# Fitting a nanobody to an AsnC/Lrp ligand-binding domain

A protein surface that mixes greasy side chains with polar and charged ones poses an awkward chemical problem. Covering the greasy parts releases water and favors binding, but burying a polar group without giving it a partner costs energy. The site here, a helical stretch and a neighboring strand, had just that mixture. It belongs to a Planctomycetota protein annotated as an AsnC/Lrp ligand binding domain-containing transcription regulator.

Target sequence: MAVKAYILVDITTGVKTQEILDKLNSIAGVKTAEAVSGPHDIVVVVETADLKSLGNLVLSRVRTITGVTKTITCCCVQ

The binder was a nanobody (VHH) of 118 residues, with three binding loops, CDR1 to CDR3, on a supporting framework.

Starting nanobody: QVQLQESGGGLVQPGGSLRLSCIASGRTSSIYSMGWFRQVPGKERTFVSGIMWSLGIPYYVNSVKGRFTISRDRAKNTVYLQMNSLKPEDTAVYYCAADDNYDGELYWGQGTQVTVSS

Backbone model:
Amino acid sequence: MAVKAYILVDITTGVKTQEILDKLNSIAGVKTAEAVSGPHDIVVVVETADLKSLGNLVLSRVRTITGVTKTITCCCVQ
Amino acid sequence: QVQLQESGGGLVQPGGSLRLSCIASGRTSSIYSMGWFRQVPGKERTFVSGIMWSLGIPYYVNSVKGRFTISRDRAKNTVYLQMNSLKPEDTAVYYCAADDNYDGELYWGQGTQVTVSS
Repeated sequence: MAVKAYILVDITTGVKTQEILDKLNSIAGVKTAEAVSGPHDIVVVVETADLKSLGNLVLSRVRTITGVTKTITCCCVQ
Repeated sequence: QVQLQESGGGLVQPGGSLRLSCIASGRTSSIYSMGWFRQVPGKERTFVSGIMWSLGIPYYVNSVKGRFTISRDRAKNTVYLQMNSLKPEDTAVYYCAADDNYDGELYWGQGTQVTVSS
């Protein structure tokens, strides 16, 4: 059962946003990662095979990128 | 605000076992997942294992699959890491982490030392 989610990402001041976008877009399961205007810096759209893969992606791949300070995971429920 | 307290570290021989515990307190209602990272002096913290809080779905880095088991007790706000077949390369300070979906913060405990040596 596929899982779709939006991850709202904040990054630290002074980092090169494009480098973070490139790293995010290289993660298996990330459909898009785009810089946005608003209360968050980047919106990431992910699709994973299951919730286990979503949890792993967020904690082990996204949150470990240097410069990422906060993430909020919004899992689609339909 | 989430506070995390680890326990259960220690000295063991190769092949031995330890069970780590991490108790979460404070505003825990929006915790999305909890997990364990480990750090060797001079290196960055690296991911070990996580568990999705409400559903209890575990996940692991490949090097610990089959040896480590993460679990949680929602009534006690506690996550556990059962570490079996320990190797010297597992020696590190182990940190509990909580991924809070309300404020977006990753909260950390103070760490517990695990040492695997003869």

Residues are numbered sequentially along each chain, not by an antibody scheme. All structures and effects described here are model predictions, plausible but untested by experiment. A script chose the mutations and applied them to the best design so far. At the outset that was the starting nanobody, which the model could not place reliably on the target.

## 1. Y59T

With Y59T in CDR2, the nanobody was predicted to engage the target less well than the starting design. A large aromatic side chain gave way to a small, branched alcohol, leaving less surface to bury. Neither version had a dependable binding pose, so no particular contact could be blamed. The mutation was dropped.

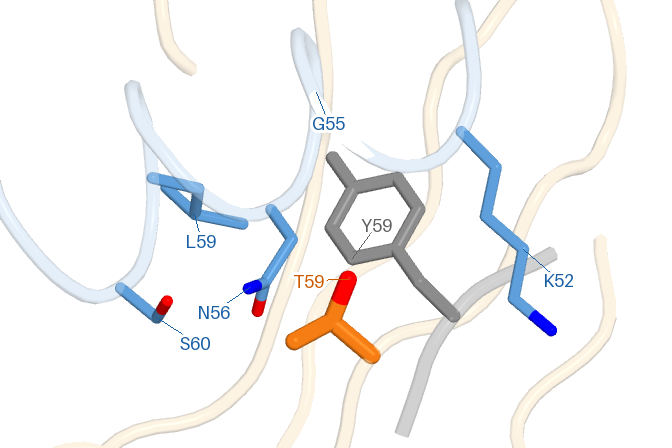
Y59T near target K52, G55, N56 and L59, with the old side chain in gray, the new one in orange and target residues in blue. Here and below, any dashes link polar atoms that lie close in one sampled model; only those that persist from model to model count as bonds in the text.

## 2. M34Q

The predicted grip of the M34Q mutant was looser than that of the starting design. This CDR1 position usually points into a nanobody's core, where polar glutamine may be a poor substitute for methionine. That was only an inference, as the binding pose remained uncertain. M34 stayed.

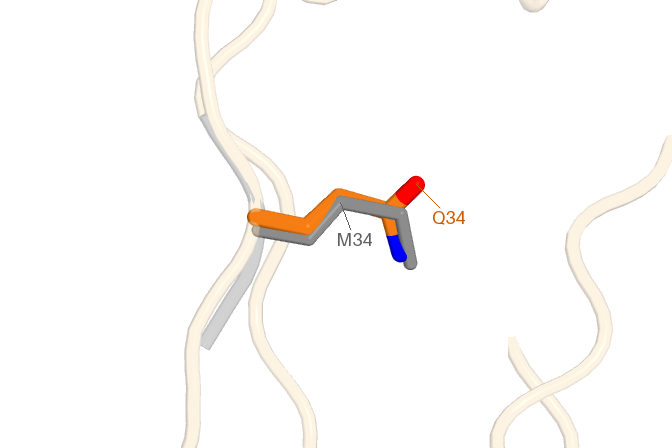
M34Q, with no target residue close enough to be drawn.

## 3. L106N

L106N, in CDR3, underperformed the starting design in predicted binding. Asparagine is close to leucine in size but replaces a greasy tip with an amide that needs hydrogen-bond partners. No trustworthy pose emerged to show whether that mattered, and leucine was retained.

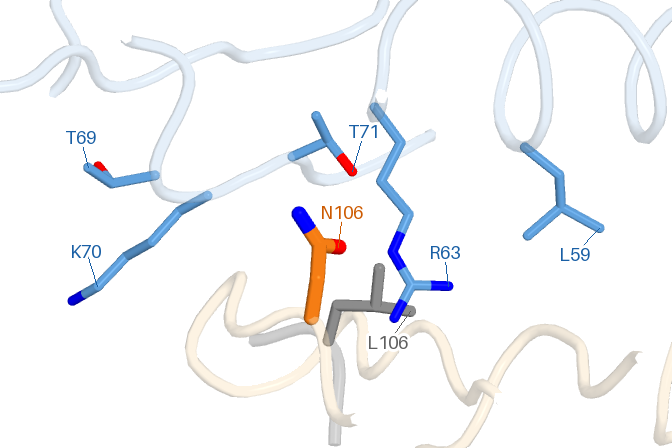
L106N near target L59, R63, T69, K70 and T71.

## 4. Y59R

With Y59R, the complex was expected to form less readily than with the starting design. Arginine kept some bulk at this CDR2 position but traded the ring for a flexible, positively charged chain. Placement was still unreliable, though losing the ring was a feature shared with Y59T. The mutant was set aside.

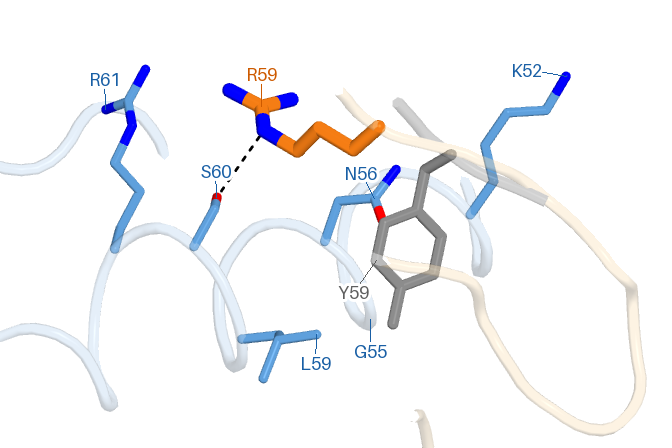
Y59R near target K52, G55, N56, L59, S60 and R61.

## 5. G35L/L55T

The computed effect of G35L/L55T on affinity was detrimental relative to the starting design. One mutation added bulk at the end of CDR1, while the other made a CDR2 side chain smaller and more polar. Their effects could not be separated, and there were no dependable contacts to consult. Neither was kept.

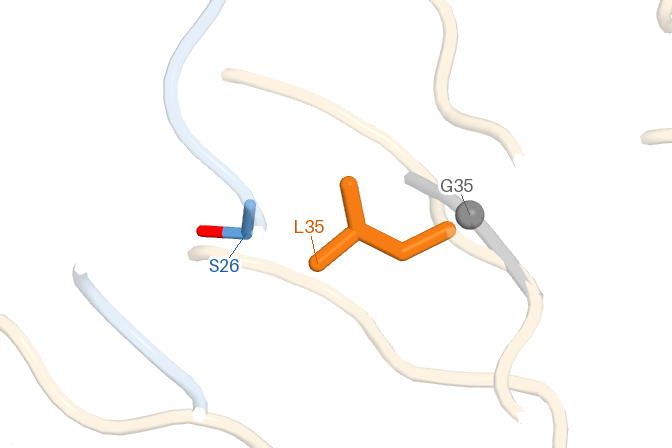
G35L near target S26, with the old binder laid onto the new pose.

## 6. Y59S

Carrying Y59S, the nanobody engaged the target less well than the starting design in the model. Serine offered a hydroxyl, as tyrosine did, but almost none of its nonpolar surface. The pose was again unresolved, but a hydroxyl alone seemed no substitute for the ring. The mutation was discarded.

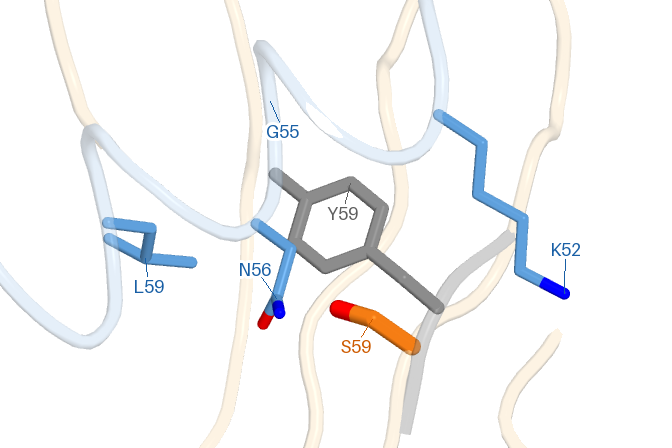
Y59S near target K52, G55, N56 and L59.

## 7. N101R

N101R was predicted to loosen the hold on the target compared with the starting design. It put a long, positively charged side chain in place of a compact, neutral amide in CDR3. Without a settled pose, size and charge were equally possible causes. N101 remained.

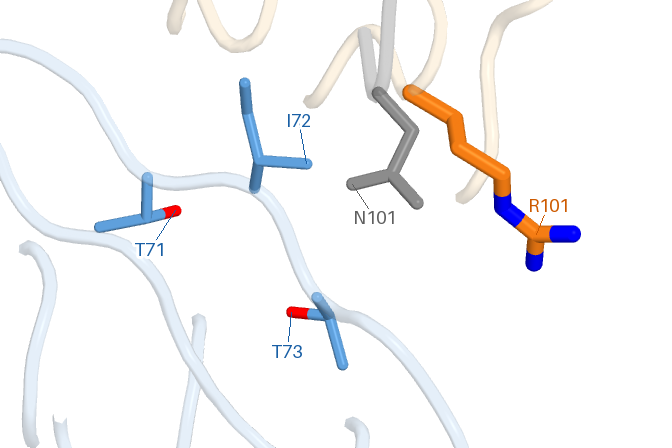
N101R near target T71, I72 and T73.

## 8. P58S/L106W

P58S/L106W fell short of the starting design in modelled binding. Removing proline can make CDR2 more flexible, and tryptophan demands much more room in CDR3 than leucine. Either could have been responsible, and the uncertain pose gave no clue which. Both were dropped.

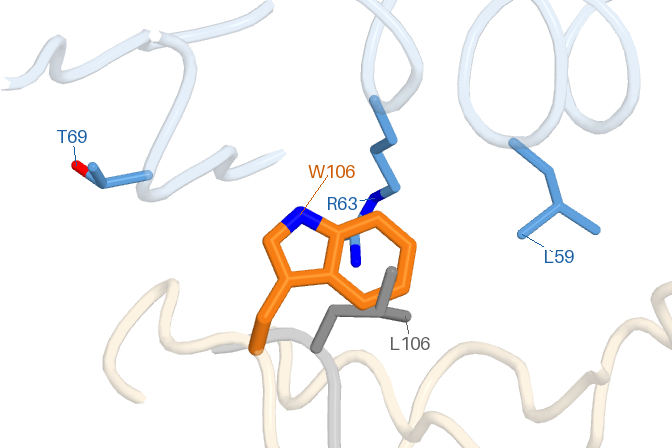
L106W near target L59, R63 and T69.

## 9. G104D

If the nanobody took on G104D, its complex was expected to form less readily than the starting one. Glycine allows backbone shapes that other residues resist, so aspartate may have constrained CDR3 as well as adding charge. No reliable contacts were available to check this. Glycine stayed.

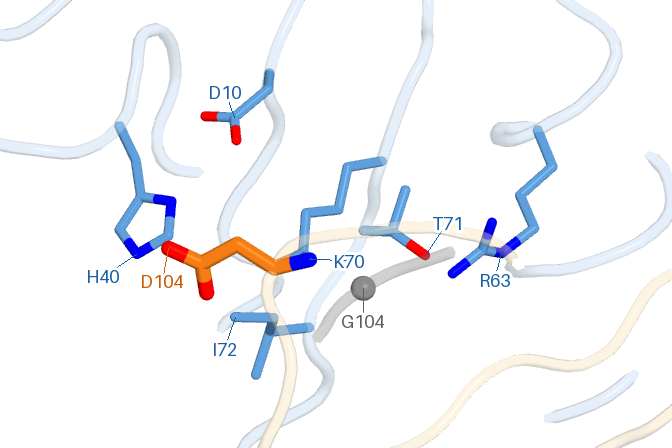
G104D near target D10, H40, R63, K70, T71 and I72.

## 10. M52F/I57G

Little effect on affinity was expected from M52F/I57G, which came out about level with the starting design. CDR2 gained a ring at one position and lost a side chain at another. The changes might have cancelled, or counted for little in a binder that still lacked a defined pose. The starting nanobody remained the best design so far.

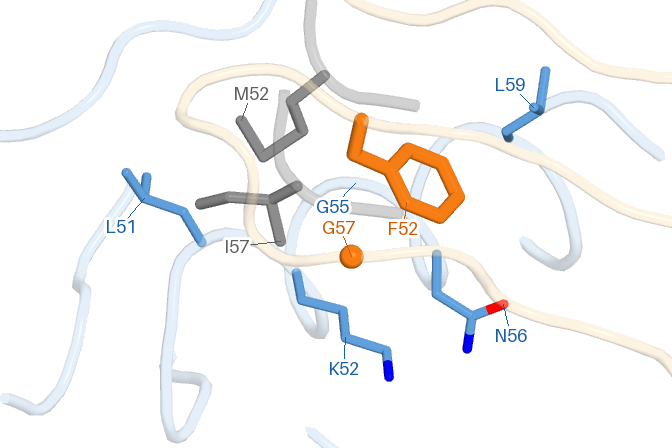
M52F/I57G near target L51, K52, G55, N56 and L59.

## 11. Y59F

With Y59F in place, predicted engagement was far better than for the starting design. Removing only tyrosine's hydroxyl gave the nanobody a well-defined pose, with F59 resting against target K52, G55, N56 and L59 on the helix.

Because target G55 has no side chain, it leaves a shallow hollow that can suit a flat ring. The hydroxyl may have crowded that spot or been buried without a partner. Threonine, serine and arginine had also removed the phenol, but they sacrificed the ring with it. Y59F became the best design so far.

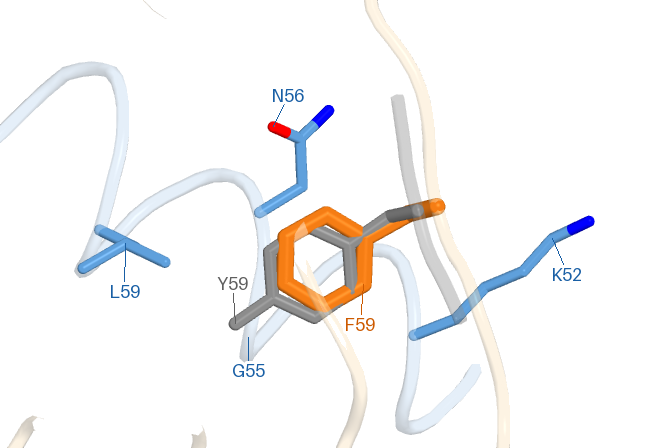
Y59F near target K52, G55, N56 and L59.

## 12. D99P

Adding D99P loosened the modelled grip greatly compared with the Y59F design. In CDR3, D99 had lain against target R63 and formed a salt bridge with it. With proline there, the model could no longer settle on a pose.

Proline removes the negative charge and also restricts the backbone. The result suggested that the charge pair mattered, although a distorted loop could have contributed. D99 was kept.

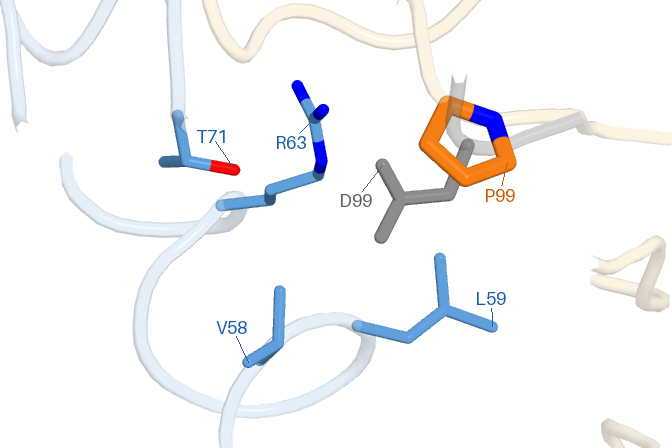
D99P near target V58, L59, R63 and T71, with the mutant laid onto the earlier design's pose.

## 13. F59L

The F59L mutant was predicted to perform far worse than the Y59F design. Phenylalanine had covered target K52, G55, N56 and L59, whereas leucine left the nanobody without a reliable placement. Being hydrophobic was apparently not enough: a shorter, branched side chain probably could not cover the helix as a flat ring did. F59 stayed.

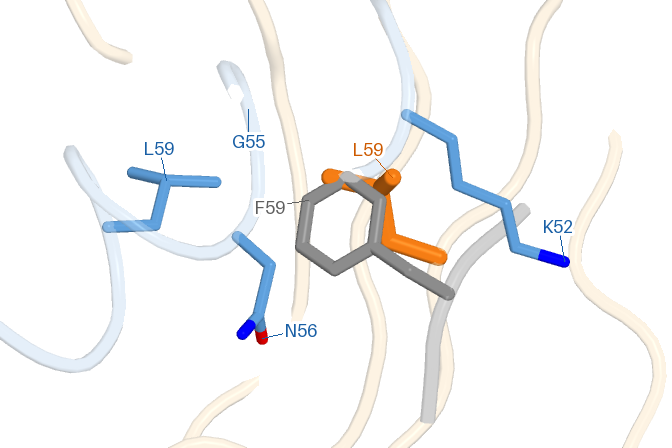
F59L near target K52, G55, N56 and L59.

## 14. F59W

With F59W, the complex was expected to form far less readily than with phenylalanine. Tryptophan still touched target K52, G55, N56 and L59, and even added a hydrogen bond to N56. Nearby, the nanobody's M52 lost contact with target G55 and picked up L51.

Those contacts did not explain so large a drop. The bigger ring may have nudged CDR2 out of its best fit, at a cost that one hydrogen bond could not repay. Phenylalanine was retained.

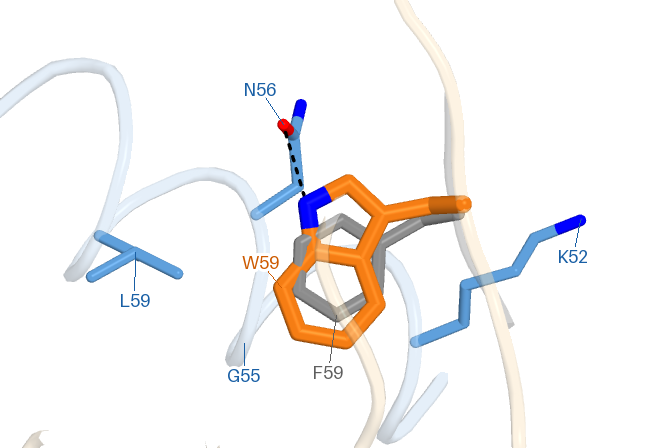
F59W near target K52, G55, N56 and L59.

## 15. S33T/E105K

The predicted effect of S33T/E105K on affinity was strongly beneficial relative to the Y59F design. In CDR1, S33 had only grazed target L59, while T33 sat against target G55. The nanobody's Y32 also gained contact with G55, and its M52 reached target L51 and K52. Threonine's extra methyl group may have helped these loops seat on the helix.

In CDR3, E105 had formed a salt bridge with target K70. K105 lost that bridge but still lay against K70, an unexpected pairing of like charges. The bridge was evidently dispensable in this combination, but neither mutation was tested alone, so neither could take the credit. Both were carried forward in the new best design so far.

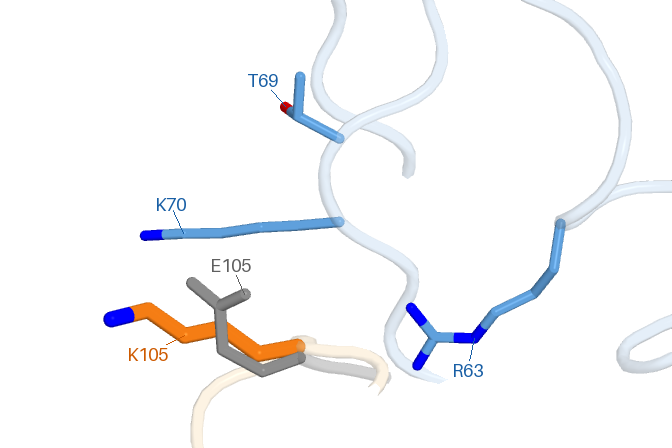
E105K near target R63, T69 and K70.

## 16. L55N

With L55N added, the target was engaged better in the model than by the S33T/Y59F/E105K design. The nanobody's L55, in CDR2, had touched target L51, whereas N55 made no lasting contact with the target.

The contacts therefore did not explain the gain. Asparagine may suit the loop's turn or a water-exposed position better than leucine. Threonine had been tried here only alongside G35L, so it offered no clean comparison. L55N joined the best design so far.

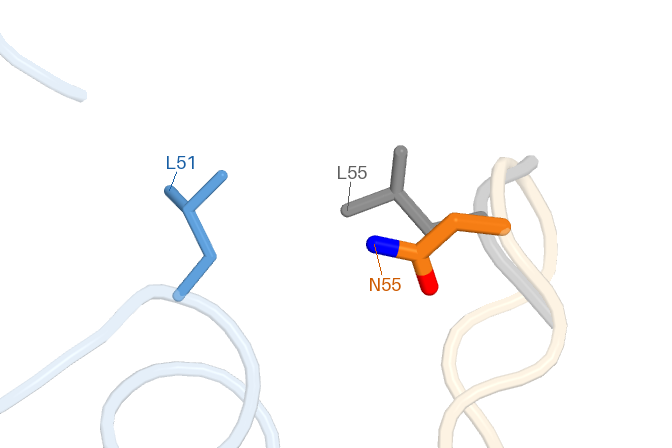
L55N near target L51.

## 17. N101D

The predicted grip of the N101D mutant was looser than that of the design with L55N. In CDR3, N101 had nestled against target I72 and T73 and hydrogen-bonded to the T73 backbone. Aspartate kept a hydrogen bond to that backbone but lost the close packing, and the nanobody's M52 lost contact with target G55.

A carboxylate is harder to strip of water than an amide, which may have discouraged a snug fit. Since arginine had also fared worse, albeit in the starting design, this position seemed to prefer a compact, neutral residue. N101 stayed.

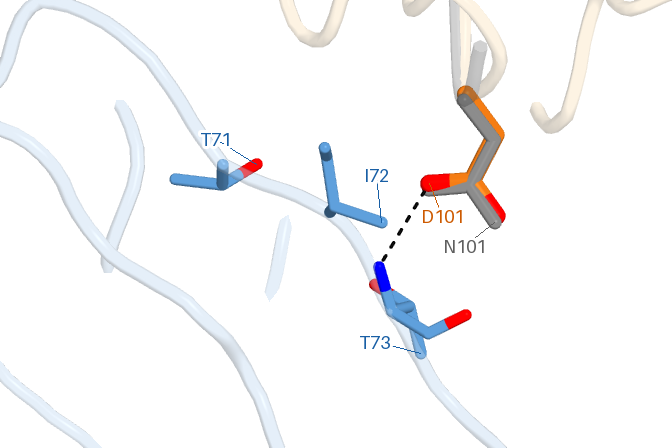
N101D near target T71, I72 and T73.

## What the predictions favor at this site

The best design overall was mutant 16, carrying S33T/L55N/Y59F/E105K. It was predicted to bind far better than the starting nanobody, and its modelled interface was well defined.

Final nanobody: QVQLQESGGGLVQPGGSLRLSCIASGRTSSIYTMGWFRQVPGKERTFVSGIMWSNGIPFYVNSVKGRFTISRDRAKNTVYLQMNSLKPEDTAVYYCAADDNYDGKLYWGQGTQVTVSS

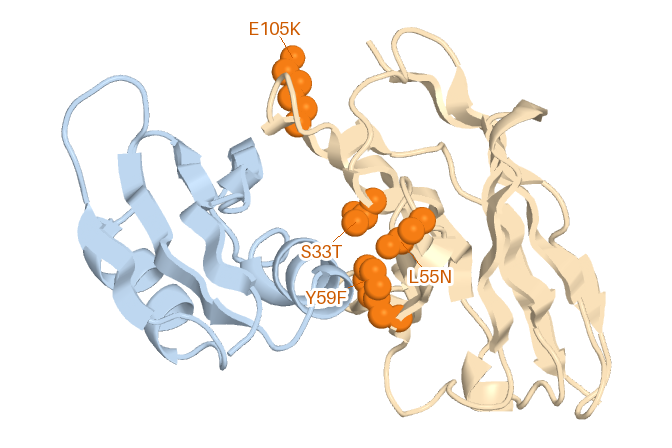
The whole final complex, with the target in pale blue, the nanobody in pale orange and the side chains that differ from the start as orange spheres.

On the target's helix, the predictions favored close, largely nonpolar cover around G55. The clearest requirement was phenylalanine at nanobody position 59. Around it, the nanobody's Y32, T33 and M52 also met target G55, and I57 met target K52. Framework residues F37 and F47, never varied, both covered target L59.

Along the strand and the adjoining loop, the favored design relied on polar contacts from CDR3. An acidic D99 paired with target R63, against which the nanobody's L106 also rested. A neutral N101 bonded to the backbone of target T73, while G104 used its own backbone to hydrogen-bond with target R63 and the T71 backbone. Nanobody position 55 did better as asparagine than as leucine, and K105 was supported only together with T33.

The predictions argued against smaller, larger, hydroxyl-bearing or charged replacements for the nanobody's F59, against proline at 99, and against either charge at 101. With less certainty, they also disfavored polar replacements for M34 and L106, and aspartate at 104. Above all, they favored a plain phenyl ring fitted to the helix, with CDR3 holding target R63 and the strand beside it.